# Shaping a nanobody against a cold-shock protein

The nanobody covers a β-sheet face of the cold-shock protein from Paenibacillus contaminans, where exposed aromatic rings are bordered by acidic and basic side chains. All structures and binding effects described here are computed, and none has been measured.

Target sequence: MQKVKPKYTGTVTLYLRNRDYGFIRPDDGEVDVFVHYDDLQMTGIMSLRKGDRVAFDVRQDGKKTRAVNVEVS

Starting nanobody: QVQLQESGGGLVQPGGSLRLSCTASESMVNIILIGWYRQISGKERELVARITSDGSTTDYSDSVKGRFTITRDNTKNTVYLQMNSLKRGDTAVYYCNAWLLVGRGAENIWGQGTQVTVSS

Residues are numbered sequentially along each chain, not by an antibody scheme. Every mutation is in the nanobody, and each mutant is built from and compared with the current lead, initially the starting design.

## CDR3 and the aromatic face

What does A106T do in CDR3, where alanine rests on target F34 and forms a backbone-to-backbone hydrogen bond with target T65?

Result: Predicted binding is weaker. Threonine keeps both contacts, but binder W99 loses its packing on target V33, F34 and T65, while binder R104 pairs with target D39 and nears the like-charged target R66. Threonine may fit poorly alongside the bulky tryptophan.

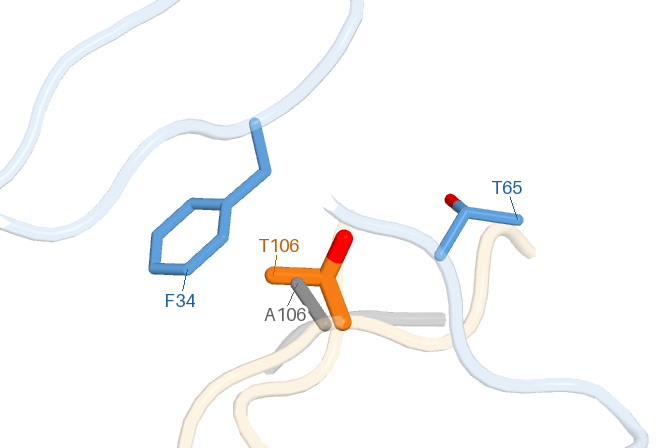
A106T, with the old side chain in gray, the new one in orange, and target F34 and T65 in blue. The close-ups each come from a single predicted structure, whose polar contacts are dashed; only those that persist from model to model count as bonds in the text.

How does A106L fare, putting leucine in place of the same alanine against target F34 and T65?

Result: Predicted affinity falls sharply. No reliable binding pose emerges, possibly because leucine is too large for a spot where the backbones meet.

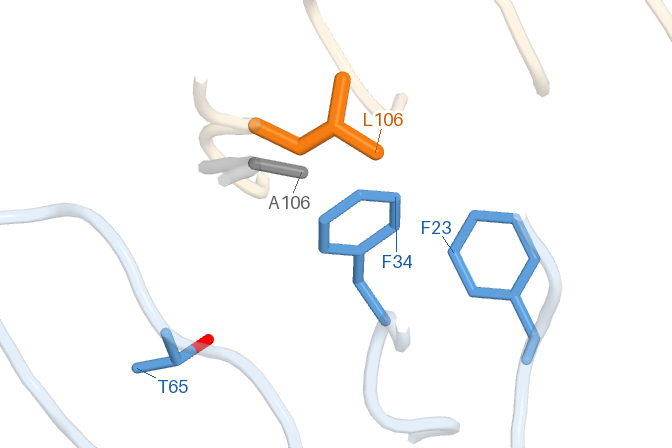
A106L with target F23, F34 and T65.

What follows from W99Q, which replaces a CDR3 tryptophan lying across target F23, V33, F34 and T65?

Result: Predicted binding is about the same, and the mutation is not kept. Glutamine retains only the F23 packing but adds a hydrogen bond to the backbone of target D32, which may offset the lost nonpolar contact.

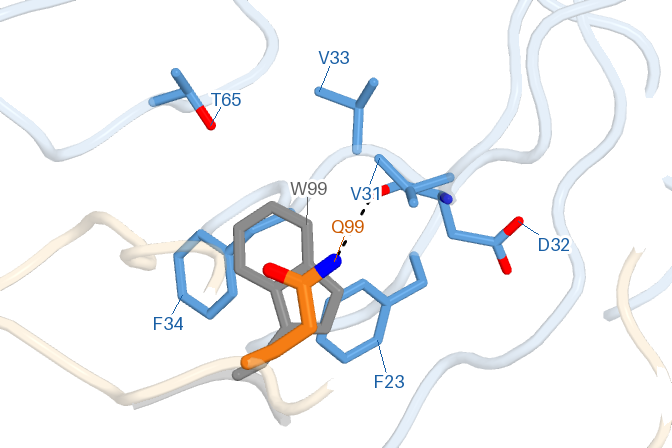
W99Q with target F23, V31, D32, V33, F34 and T65.

## The CDR loops across the sheet and its rim

What about L33F/R50S/W99L? L33 in CDR1 touches target F23, and W99 spans target F23 and F34. R50 in CDR2 hydrogen-bonds to target T13 and forms a salt bridge with target D32, close to the positive target R25.

Result: Predicted binding is much weaker. The nanobody cannot be placed with confidence, and no single mutation can be blamed.

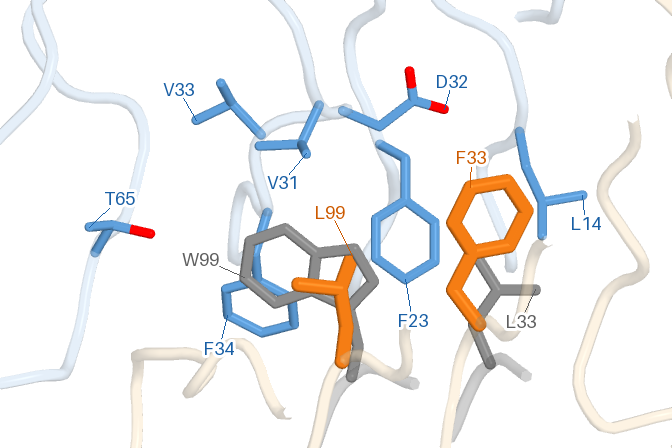
W99L and L33F with target residues including L14, F23 and F34.

How does D59G/L101N/G105A compare? D59 in CDR2 forms a salt bridge with target K50, while in CDR3, L101 rests on target F34 and G105 grazes target F34 and T65.

Result: Predicted affinity falls. The salt bridge disappears and N101 hardly reaches F34, although A105 now meets target R66. Losing a charge pair and nonpolar cover for the ring could each contribute.

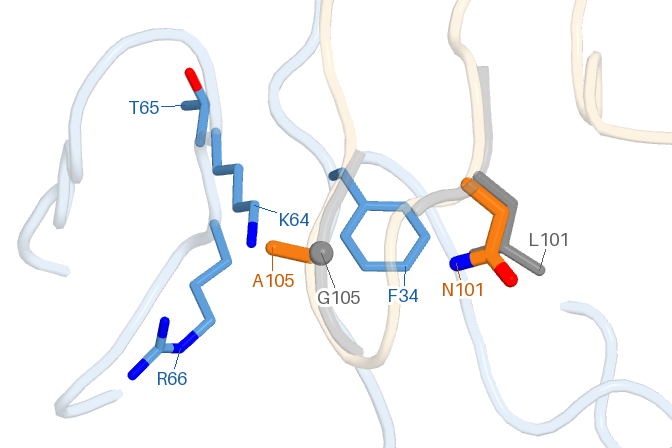
G105A and L101N with target F34, K64, T65 and R66.

What happens with D54E/W99Q/G105S? D54 in CDR2 pairs with target R19, W99 covers target F23 and F34, and G105 only brushes the target.

Result: Predicted binding is stronger, and this mutant becomes the current lead. S105 lies against target K64 and hydrogen-bonds to target R66, Q99 bonds to the target D32 backbone, and E54 just skims target L16 and R19. Binder D59 also gains a salt bridge with target R25. Since W99Q alone is neutral, the serine is a plausible contributor, but its effect is not isolated.

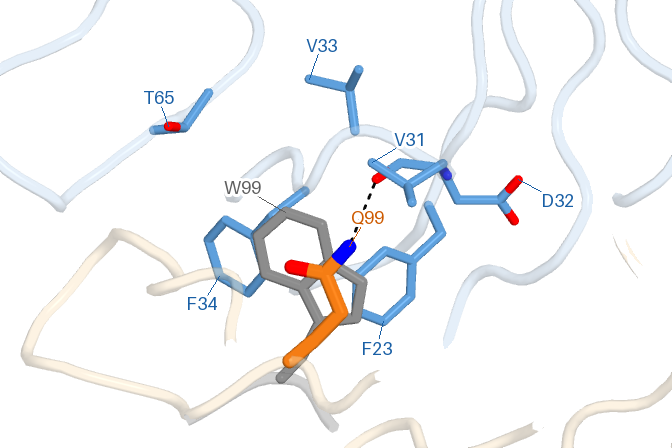
W99Q with target F23, V31, D32, V33, F34 and T65.

## CDR3 around target F23 and F34

Where does S105L/A106F/N108F leave the design? S105 engages target K64 and R66, A106 sits against target F34 and T65, and N108 lightly touches target V31 and K63.

Result: There is a large fall in predicted affinity. The complex has no dependable pose, perhaps because the added bulk keeps CDR3 from lying along the target strand.

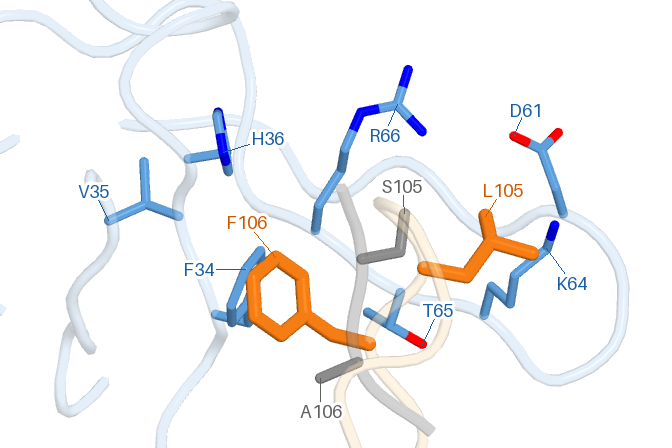
A106F and S105L, overlaid on the current lead's pose, with target residues including F34, K64, T65 and R66.

What comes of Q99N, shortening the glutamine that touches target F23 and bonds to the target D32 backbone?

Result: Predicted binding weakens. Asparagine still touches F23 but loses the hydrogen bond, presumably because its amide no longer reaches. Binder E44 also comes close to the like-charged target E30.

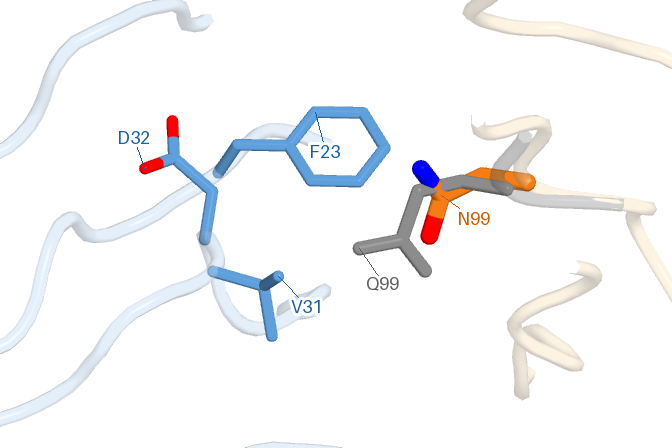
Q99N with target F23, V31 and D32.

What is the effect of L101I, which swaps the leucine on target F34 for its isomer?

Result: Predicted affinity falls steeply. Isoleucine still rests on F34, so the contacts do not explain the loss.

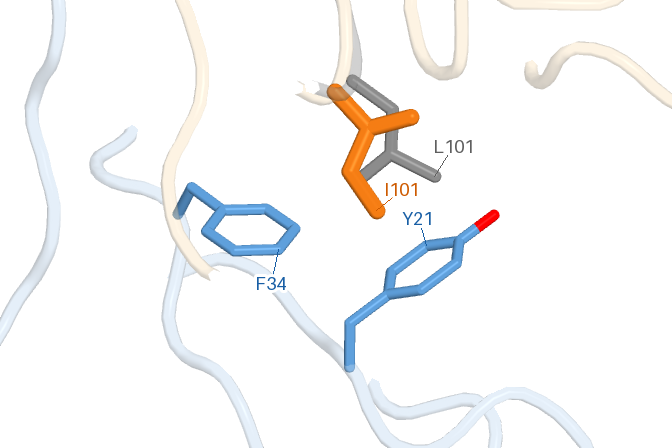
L101I with target Y21 and F34.

## The charged edges and the centre between them

How does R50Y/E107H/N108D fare? R50 pairs with target D32 near target R25, E107 in CDR3 lies against target K63 and K64, and N108 grazes target V31 and K63.

Result: This mutant has far weaker predicted binding. Y50 makes only glancing contacts, H107 keeps K63 but loses K64, and D108 merely brushes K63. Removing the glutamate beside the lysines may matter, though the three effects cannot be separated.

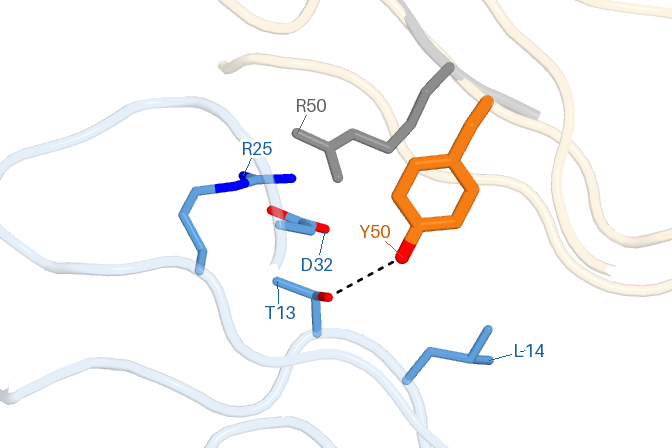
R50Y with target T13, L14, R25 and D32.

And E107D alone, a shorter acid in place of the glutamate against target K63 and K64?

Result: Predicted binding is again much weaker. Aspartate, like histidine, contacts only K63. This suggests that negative charge is not enough, and that reaching K64 matters.

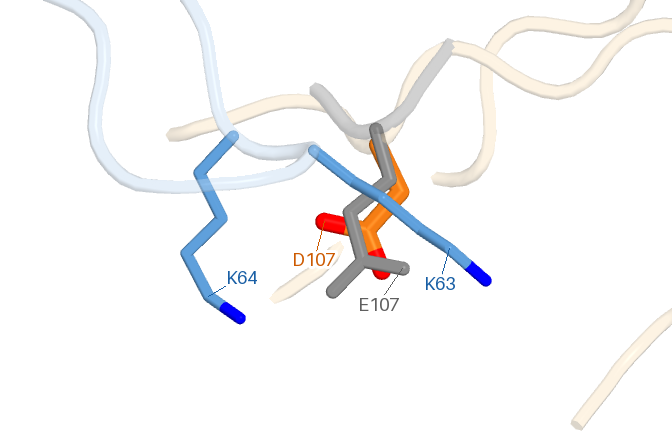
E107D with target K63 and K64.

What does A106F do by itself, replacing the alanine on target F34 and T65?

Result: Predicted affinity falls a long way. As with leucine, no trustworthy pose is found, consistent with too little room beside the paired backbones.

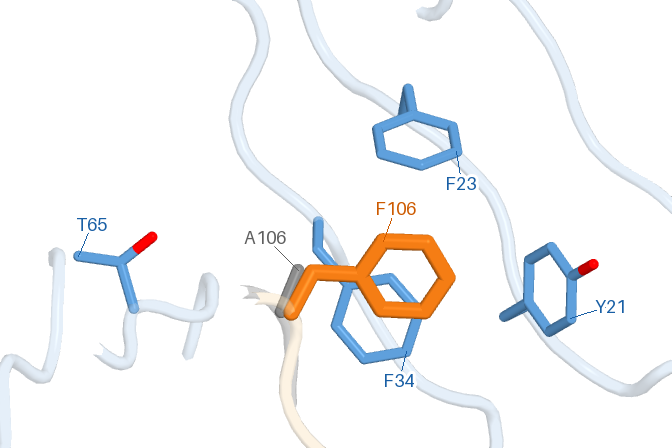
A106F with target Y21, F23, F34 and T65.

What about R50S alone, removing the arginine that pairs with target D32 and sits near target R25?

Result: Predicted affinity rises, and R50S joins the current lead. Serine scarcely touches R25, while binder L33 gains packing on target D32 and binder W110 on target E30. Relief of charge repulsion or crowding probably outweighs the lost salt bridge, a benefit not seen when R50S accompanies L33F and W99L in the starting design.

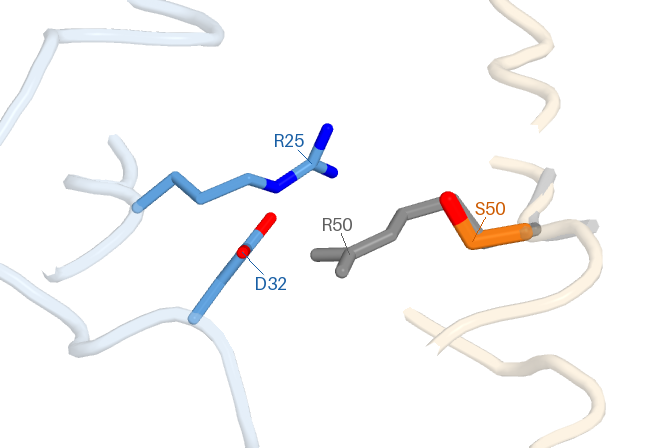
R50S with target R25 and D32.

## CDR3 and CDR1 over the aromatic rings

How does Q99V compare, with valine replacing the glutamine that contacts target F23 and the target D32 backbone?

Result: Predicted binding is weaker. Valine keeps the F23 contact, but its side chain cannot hydrogen-bond. Binder Y37 bonds to that backbone instead, and the new L33 and W110 contacts vanish. Both valine and asparagine seem to lack glutamine's reach without offering tryptophan's broad packing.

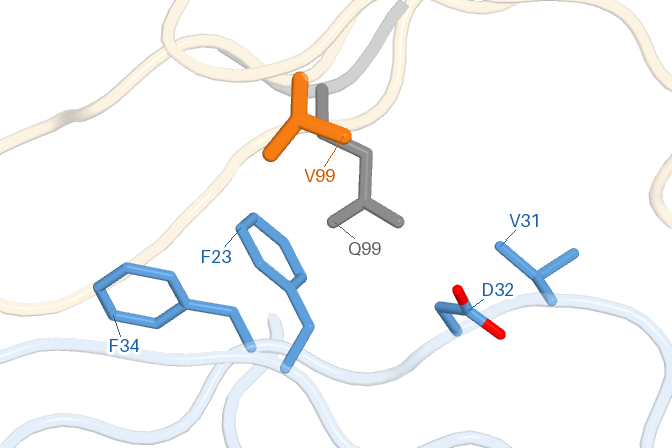
Q99V with target F23, V31, D32 and F34.

What does A106T do in the current lead, where alanine still rests on target F34 and bonds through its backbone to target T65?

Result: This time predicted binding is stronger, and the mutation is carried forward. Threonine keeps the F34 packing and the backbone-to-backbone bond, with no new contact to explain the gain. Replacing W99 may have made room for it, although positions 50, 54 and 105 have also changed.

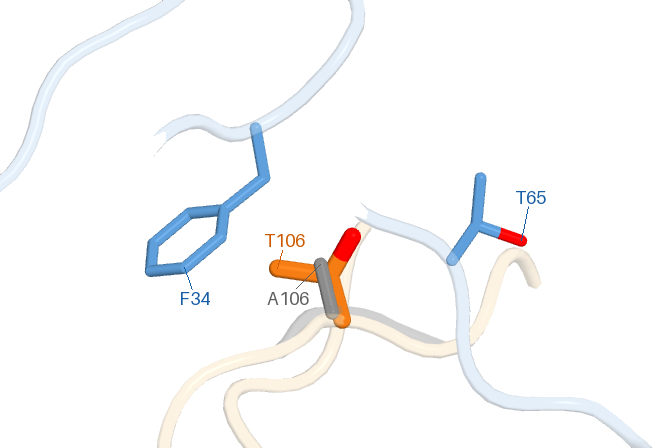
A106T with target F34 and T65.

What happens with I32L/L33K/R104W? In CDR1, I32 nestles among target Y21, F23 and F34, and L33 touches target F23 and D32. R104 in CDR3 lies against target H36 and forms a salt bridge with target D38.

Result: Predicted affinity falls markedly. Binder L32 keeps the aromatic contacts, K33 pairs with target D32 but approaches target R25, and W104 retains only target H36. The lost D38 salt bridge and a positive charge beside R25 are both plausible causes.

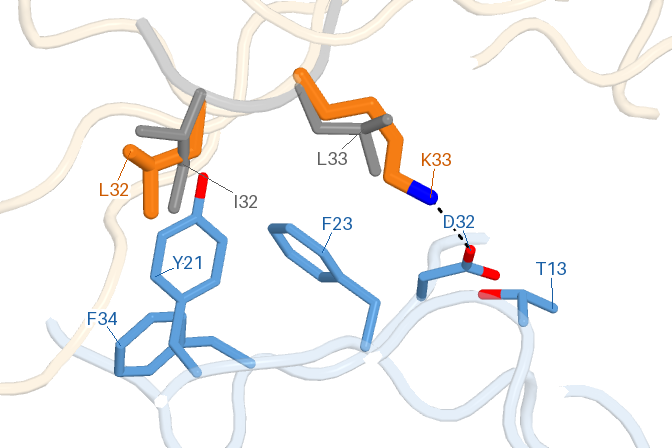
I32L and L33K with target T13, Y21, F23, D32 and F34.

## The whole interface

The best design carries R50S/D54E/W99Q/G105S/A106T. Its predicted binding is much stronger than that of the starting design, and its interface is modelled with confidence.

Final nanobody: QVQLQESGGGLVQPGGSLRLSCTASESMVNIILIGWYRQISGKERELVASITSEGSTTDYSDSVKGRFTITRDNTKNTVYLQMNSLKRGDTAVYYCNAQLLVGRSTENIWGQGTQVTVSS

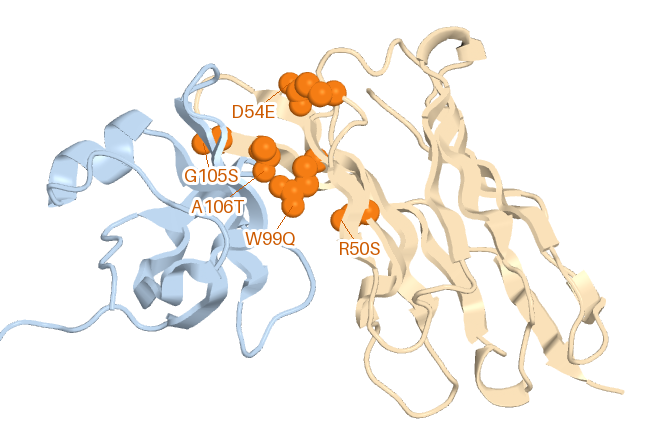
The final complex, with the target in pale blue, the nanobody in pale orange and the side chains that differ from the start as orange spheres.

The predictions favor nonpolar cover for target Y21, F23 and F34, supplied by binder I32, L33 and L101, with leucine strongly preferred to isoleucine at 101. At binder position 99, they favor a glutamine that reaches the target D32 backbone over the shorter asparagine or valine, though tryptophan does about as well in the starting design.

Along target K63 to R66, the favored CDR3 has a small residue at 106, alanine or threonine depending on its surroundings, and glutamate at 107. Serine at 105 adds a hydrogen bond, though its benefit is not tested alone. Around the rim, the best model pairs binder R45, E54, D59 and R104 with target E30, R19, R25 and D38, respectively, while framework Y37 and W110 cover target V31.

The predictions disfavor leucine or phenylalanine at binder position 106, a shortened acid at 107, and arginine at 50, where a small neutral serine does better beside target R25.